Engineer: The target is a DUF3768 domain-containing protein from Hyphomicrobiales, possibly just one domain of it: MKHENTKVIKLNDAFRTSMVGGSYVLTSGIAALSPADLGAVMHKVRTFDAFTEDDDTEGEHECGSFEHNGVQIVWKIDYYDRQIEWHADPEDPETSRVLTIMLASEY

The starting binder is a nanobody, numbered sequentially rather than by an antibody scheme: QVQLVESGGGLVQAGGSLRLSCAASGFTNPIIQIYWYRQAPGKEREWVAAIMPNGALTEYADSVKGRFTISRDNAKNTVYLQMNSLKPEDTAVYYCYVPDSGDYWGQGTQVTVSA

Here is the predicted structure of the unmutated complex.
């Protein structure tokens, strides 16, 4: 099944950098950050390029982590149908991506 | 064009209730995530409530738990904040927020709770 996950990687990277094709979800820990910290965290997610096998085990650019002001932040992409009820195929053009940003303690 | 429009604010006595609405339009995503924040005079803006796009999970700041209820109507891309048992410390401008490629905040709706 996995030839080169180039299409999924491109879709995930395009979504994360542009927000086209899905939504961002902030957990309570992220939503409660100061306006300045929230803006900085959102920027670091959009510009993230430090993928590791520990976080992004399938190599599809669907999960990552970074530190911000001494706090470990995690983000991940999940794939859903249009109503956000059921998991969906990452290559389906009808798939809605949801990128969740959370504190590592909330993971 | 992208728009976030809050409504439902006003003046209410302590112990009273208000229902806020946040209507979103012009976004390309079929279901968007909307958050409620508030900013009291002299304070930083603070998070109040969030609801997942599918409506399955809700989260609240500790200061409003049990008093506020967030809900959504995905057909209208509208999120509601039912505010019960209001206190003077709930006085603030209430904003909705969409975490998107643009930092989309509404213009806010004033809620004033008097003794």
């Amino acid at each position: 099944m996995k030839h080169e996950n180039t299409k999924v990687i491109k879709l995930n990277d395009a979504f994360r950098t542009s927000m086209v094709g899905g939504s961002y979800v902030l957990t309570s820990g992220i939503a409660a950050l100061s306006p300045a910290d929230l803006g900085a965290v959102m920027h670091k997610v959009r510009t993230f390029d430090a993928f590791t096998e520990d976080d992004d085990t399938e190599g599809e650019h669907e999960c990552g982590s970074f530190e911000h002001n001494g706090v470990q932040i995690v983000w991940k992409i999940d794939y859903y149908d249009r109503q956000i009820e059921w998991h969906a195929d990452p290559e389906d053009p009808e798939t809605s991506r949801v990128l969740t940003i959370m504190l590592a303690s909330e993971y | 064009q992208v728009q976030l429009v809050e409504s439902g604010g006003g003046l209410v006595q302590a112990g009273g209730s208000l229902r806020l609405s946040c209507a979103a339009s012009g976004f390309t995503n079929p279901i968007i995530q909307i958050y409620w924040y508030r900013q009291a005079p002299g304070k930083e803006r603070e998070w109040v409530a969030a609801i997942m796009p599918n409506g399955a999970l809700t989260e609240y700041a500790d200061s409003v738990k049990g008093r506020f209820t967030i809900s959504r109507d995905n057909a209208k891309n509208t999120v509601y904040l039912q505010m019960n048992s209001l206190k003077p410390e709930d006085t603030a401008v209430y904003y909705c927020y969409v975490p998107d490629s643009g930092d989309y905040w509404g213009q806010g709706t004033q809620v004033t709770v008097s003794a």

How does it sit?

Analyst: Its CDR1 and CDR3 loops lie against the target's Met19 to Leu26, a loop running into a strand. CDR2 reaches the target's Val25 and Ile84, while the binder's framework residues Tyr37 and Trp47 meet a helix around target Ala31. Every structure and every effect on binding here is computed, not measured.

Engineer: The binder's Pro99, in CDR3, rests on the target's Tyr24 and Leu26. Give me a call on P99G: keep, cut, or indifferent?

Analyst: Cut; predicted binding worsens sharply, and the mutant cannot be placed reliably on the target. Glycine probably leaves those hydrophobic side chains uncovered and loosens the loop.

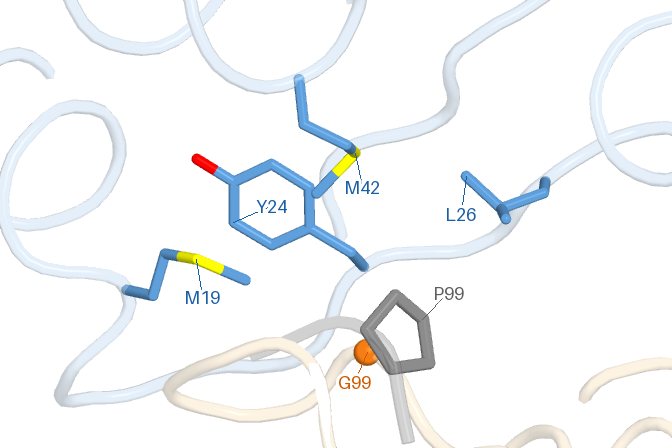
P99G near target Tyr24 and Leu26, with the old side chain gray, the new one orange and target residues blue. Each close-up shows one of several predicted models, with close polar atoms joined by dashes; some don't hold up in repeat predictions, and the text doesn't count them.

Engineer: Ser101, also in CDR3, touches the target's Met19. If the binder carried S101T, would its binding get stronger?

Analyst: No, predicted binding would stay about the same. Threonine keeps that contact and reaches target Ser18, but its extra methyl seems to add little.

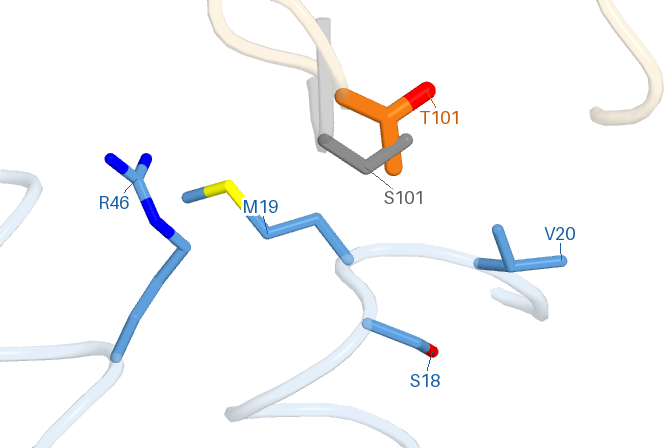
S101T near target Ser18 and Met19.

Engineer: Gln33, in CDR1, only grazes the target's Tyr24 and Val25. Is Q33M an improvement over the starting design?

Analyst: Yes, a large predicted improvement, and this becomes the working design. Met33 settles against Val25, whose nonpolar side chain plausibly suits a thioether better than an amide. The binder also shifts: its Pro30 replaces Ile31 in hydrogen-bonding to target Ser23 and meets target Ile84, its Ile32 touches Ser23, and its Tyr97 leaves target Leu38. Some of the gain may come from that reseating.

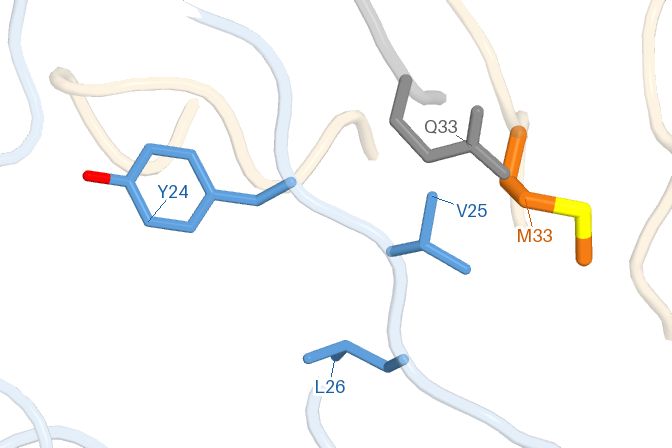
Q33M near target Tyr24, Val25 and Leu26.

Engineer: Besides that backbone bond to Ser23, Pro30 now lies against the target's Ile84 and Ser96. What's the call on P30G?

Analyst: Cut; modelled binding falls steeply. Gly30 holds no lasting contact with the target. The proline ring likely supplies both a nonpolar surface and the stiffness to hold CDR1 in place.

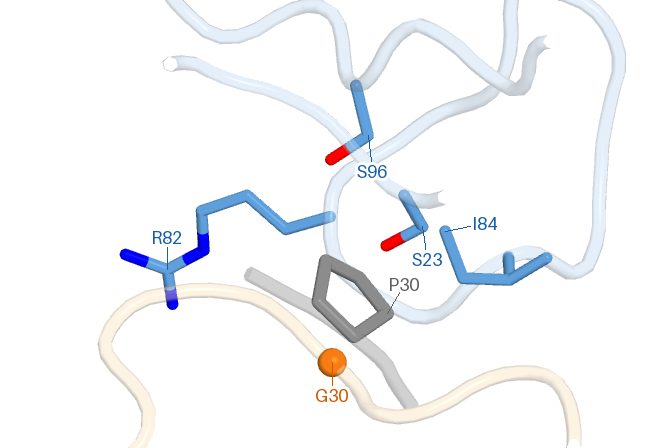
P30G near target Ser23, Ile84 and Ser96.

Engineer: Back to Pro99, on the target's Tyr24 and Leu26. Would P99I strengthen binding?

Analyst: Yes, it is predicted to get stronger, and the swap joins Q33M in the working design. Isoleucine covers the same residues and forms a backbone-to-backbone hydrogen bond with Tyr24, plausibly using the amide hydrogen that proline lacks. The binder's Ser101 gains bonds to the backbone of target Gly21 and Gly22, and its Gly102 to that of Met19. CDR1 gives something up, as Asn29 leaves Gly22 and Pro30 loses its Ser23 bond.

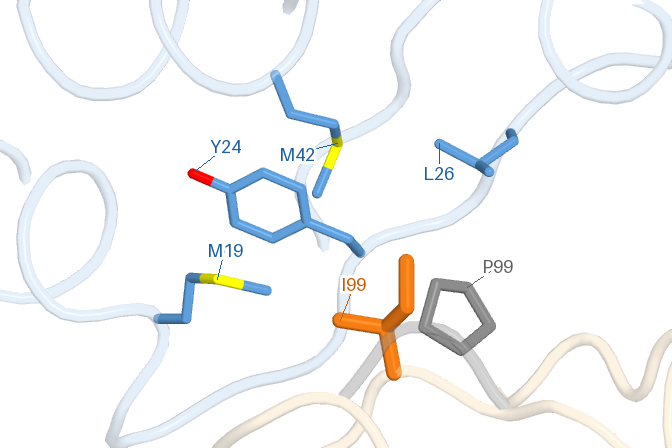
P99I near target Met19, Tyr24, Leu26 and Met42.

Engineer: Asp103, in CDR3, just brushes the target's Met19. Does D103S improve on the working design?

Analyst: No, it's a predicted step backward. Ser103 has no stable target contact, although the binder's Asn29 regains target Gly22 and its Ile99 reaches target Met42. The contacts don't explain the loss.

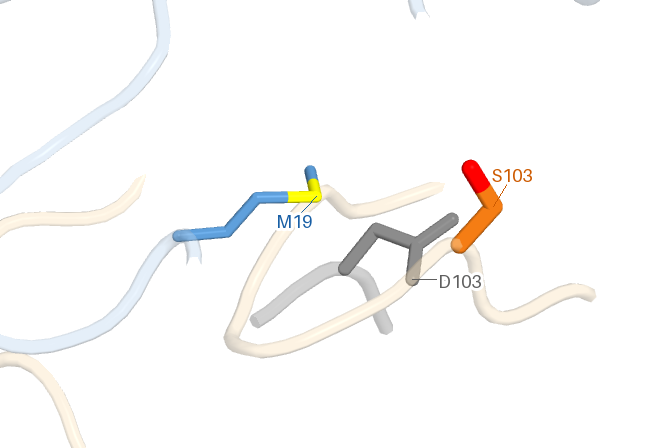
D103S near target Met19.

Engineer: The binder's Tyr35, in CDR1, lies against target Leu26 and Ala31 and hydrogen-bonds to the Leu26 backbone. Keep, cut, or indifferent on Y35P?

Analyst: Cut; computed binding is far worse. Pro35 makes no sustained contact, and the binder shifts. Its Asn29 bonds to target Gly21 and Gly22, but its Glu44 leaves target Pro35, and Ile99 and Ser101 lose their bonds to Tyr24 and Gly21. Proline removes both the aromatic ring and the hydroxyl and may distort the backbone, so the causes are hard to separate.

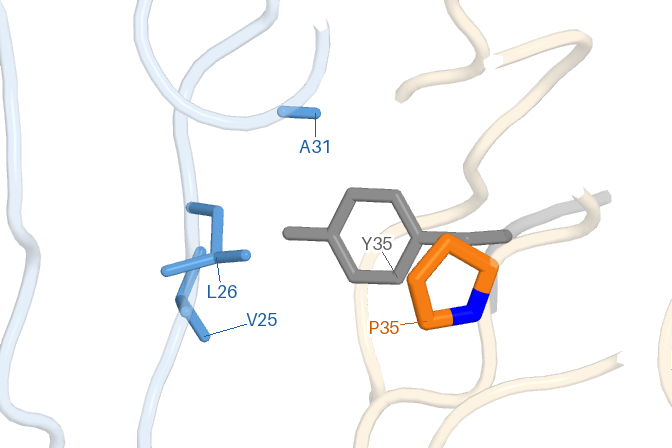
Y35P near target Val25, Leu26 and Ala31.

Engineer: Asn29, in CDR1, currently touches target Ser23 and hydrogen-bonds to the backbone of target Arg97. With N29R, would binding get stronger?

Analyst: Yes, stronger in the prediction, so the working design takes it on. Arg29 lies against target Gly21 instead, and the binder's Pro30 gains target Gln83, while its Gly102 loses the Met19 bond. The long side chain may fit well over a glycine's exposed backbone. No salt bridge appears, so there is no clear case for crediting the charge.

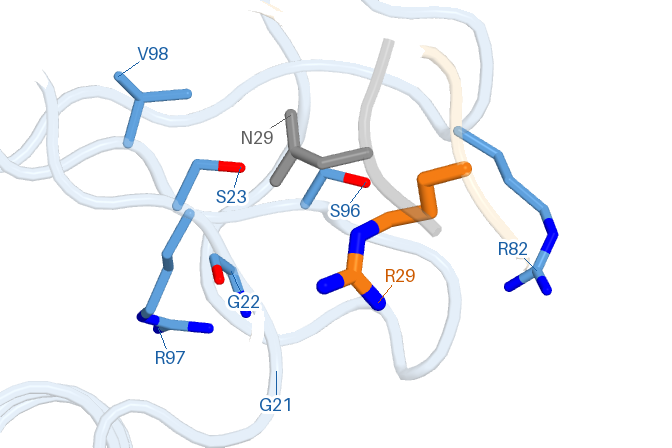
N29R near target Gly21, Ser23 and Arg97.

Engineer: That leaves Gly102, in CDR3, only skimming the target's Met19. Is G102F an improvement?

Analyst: No, modelled binding drops. The ring finds no steady partner, and backbone bonds disappear between binder Ile99 and target Tyr24 and between binder Ser101 and target Met19. The loop may need glycine's small size or flexibility to line up.

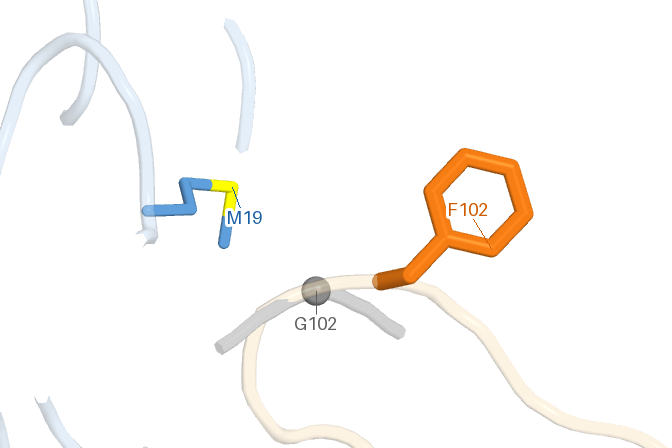
G102F near target Met19.

Engineer: Asp100, in CDR3, lightly touches the target's Gly22 and Ser23. Your call on D100N?

Analyst: Indifferent; predicted binding is flat, so aspartate stays. Asparagine makes the same faint contacts, and the binder's Ile99 adds a backbone hydrogen bond to Ser23. The negative charge seems to matter little here.

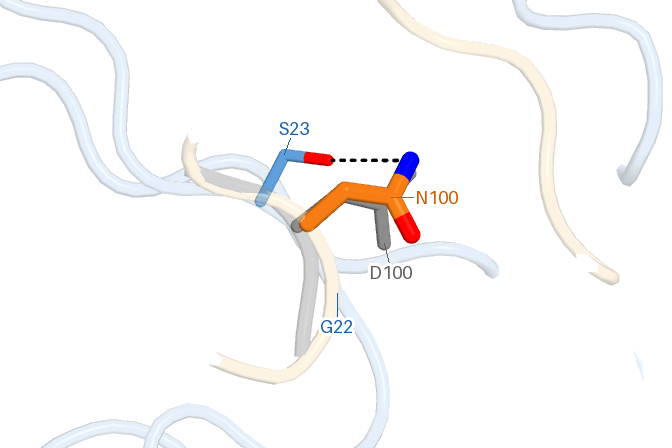
D100N near target Gly22 and Ser23.

Engineer: Tyr35 still sits on target Leu26 and Ala31, bonded to the Leu26 backbone. If the binder carried Y35F, would it bind more strongly?

Analyst: No, it is expected to weaken greatly, and no dependable binding arrangement emerges. Phenylalanine keeps the ring and lacks only the hydroxyl, which points to that hydrogen bond as an anchor.

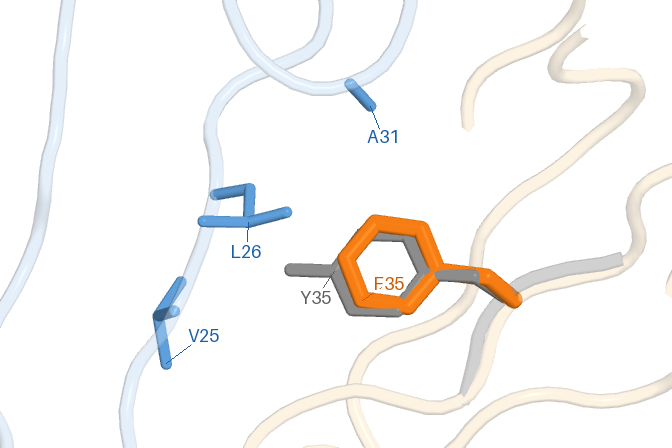
Y35F laid onto the earlier design's pose, near target Leu26 and Ala31.

Engineer: Ile99 covers target Tyr24 and Leu26 and pairs with the Tyr24 backbone. Is I99D better than the working design?

Analyst: No, it's a big step backward in the prediction, with the binder's placement left uncertain. Aspartate has a backbone amide hydrogen too, but burying its charge against hydrophobic residues is probably costly. Taken with glycine and proline, this suggests the position needs nonpolar bulk.

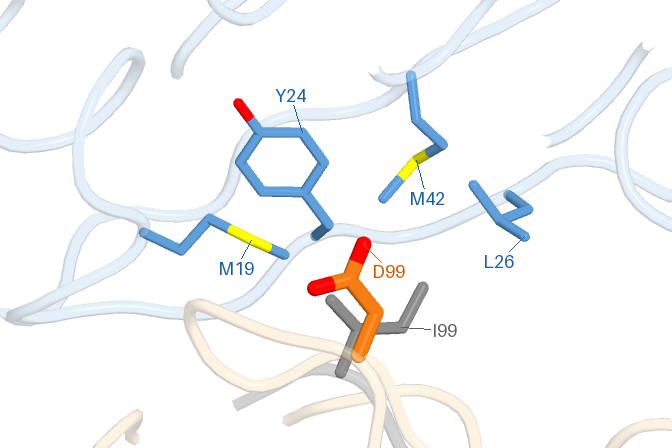
I99D laid onto the earlier design's pose, near target Tyr24 and Leu26.

Engineer: Ser101 now pairs backbone to backbone with target Met19 and Gly22, and also bonds to the Gly21 backbone. Keep, cut, or indifferent on S101R?

Analyst: Indifferent; computed binding hardly moves, and serine stays. Arg101 retains only the Gly22 bond, but also rests against that residue and hydrogen-bonds to target Ser96. The binder's Arg29 leaves Gly21, bonds to the backbone of target Glu94 and presses against the like-charged target Arg82. Gains and losses may cancel; as with threonine, the position looks tolerant.

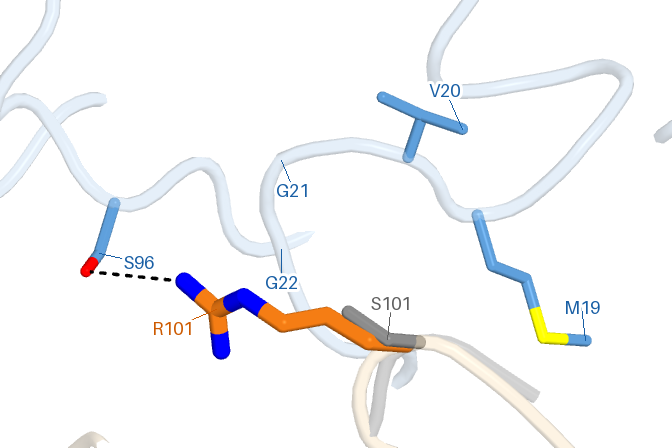
S101R near target Met19, Gly21, Gly22 and Ser96.

Engineer: Gly102 again, with its light touch on target Met19. Would G102Y make binding stronger?

Analyst: No, the prediction has it weakening. Tyrosine itself only grazes Met19. The binder's Ile99 trades target Leu26 for Met19, and although Asp100 gains a bond to target Ser23, Ser101 loses its bonds to Gly21 and Gly22. As with phenylalanine, the ring seems to disturb its neighbours.

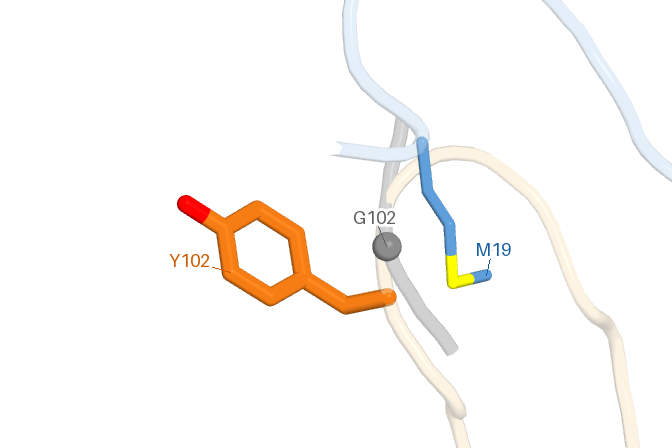
G102Y near target Met19.

Engineer: And G102L, at the same glycine beside target Met19: is that an improvement?

Analyst: No, it's a large predicted setback. Leucine finds no lasting contact. The binder's Ile99 loses Leu26 and its Tyr24 bond, and Ser101 loses its Gly21 bond. New contacts from binder Arg29, Ile99 and Ser101 to target Gly22, Met19 and Val20, respectively, don't compensate. Bulk here, aromatic or not, appears to pull CDR3 out of line.

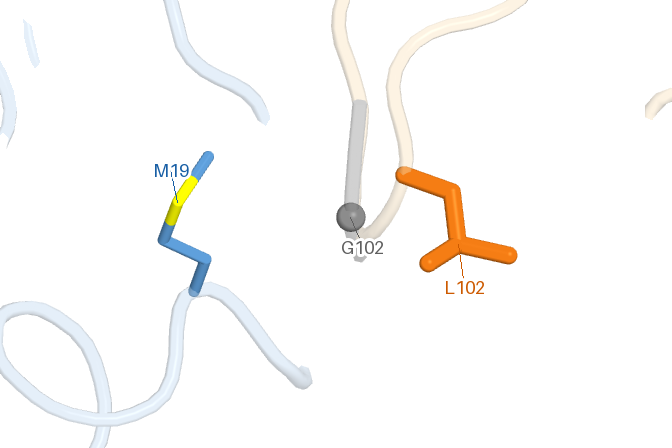
G102L near target Met19.

Engineer: Tyr97, at the base of CDR3, has only glancing contact with the target's Leu26 and Met42. What's your call on Y97I?

Analyst: Cut; modelled binding worsens severely. Ile97 makes no steady contact. The binder's Arg29 leaves Gly21, and the backbone bonds from Ile99 to Tyr24 and Ser101 to Met19 go, though Asp100 and Ser101 add bonds to target Ser23 and Gly22. So little direct contact can't explain so large a loss; the tyrosine may brace the loop.

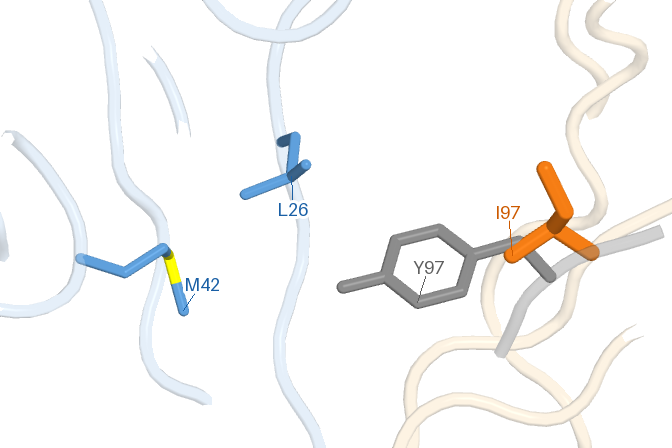
Y97I near target Leu26 and Met42.

Engineer: Return to Tyr35, lying on target Leu26 and Ala31 with its bond to the Leu26 backbone. Would Y35L bind more strongly?

Analyst: No, predicted binding would be much weaker. Leucine scarcely reaches either residue and cannot make that bond. The binder's Met33, Met52 and Ile99 pick up target Leu26, Val25 and Met19, respectively, but its Arg29 loses Gly21 and its Pro30 loses Gln83 and Ile84. Like proline and phenylalanine, leucine lacks the hydroxyl that apparently holds this region in place.

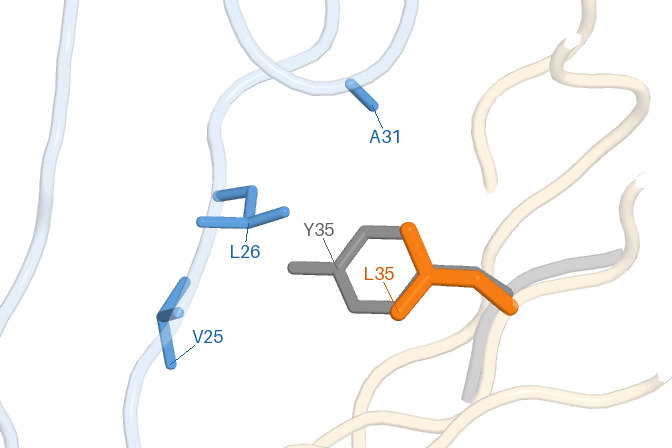
Y35L near target Val25, Leu26 and Ala31.

Engineer: Which design comes out best overall?

Analyst: The one carrying Q33M+P99I+N29R, which has a confidently modelled interface and is predicted to bind far better than the start: QVQLVESGGGLVQAGGSLRLSCAASGFTRPIIMIYWYRQAPGKEREWVAAIMPNGALTEYADSVKGRFTISRDNAKNTVYLQMNSLKPEDTAVYYCYVIDSGDYWGQGTQVTVSA

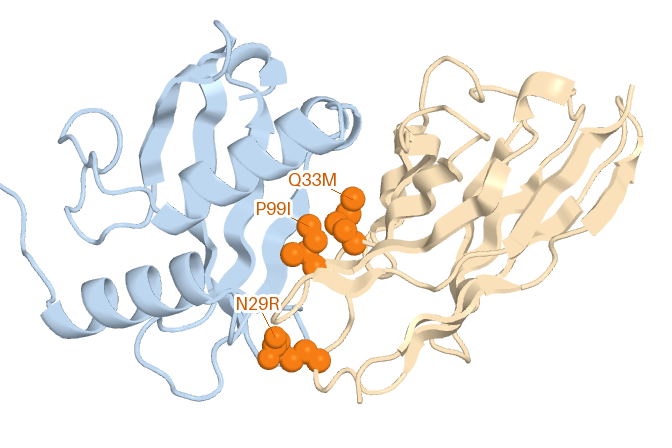
The whole final complex, with the target pale blue, the binder pale orange and side chains that differ from the start as orange spheres.

Engineer: So what does this target want from a binder?

Analyst: The predictions favor nonpolar cover for the target's Tyr24 to Leu26 strand, together with hydrogen bonds to its exposed backbone. On the binder, that means methionine at 33 against Val25, isoleucine at 99 over Tyr24 and Leu26, and tyrosine at 35, hydroxyl included. They also favor Pro30 against target Gln83 and Ile84, and Arg29 over target Gly21. The binder's Ile32, Tyr37, Glu44, Trp47 and Glu59 complete the interface, though no swap probes them.

Binder position 100 accepts aspartate or asparagine, and 101 accepts serine, threonine or arginine. The changes to avoid are glycine at 30 or 99, aspartate at 99, a side chain without the tyrosine hydroxyl at 35, and bulk at 102. The predictions also favor keeping the binder's Tyr97 and Asp103, even though they hardly touch the target.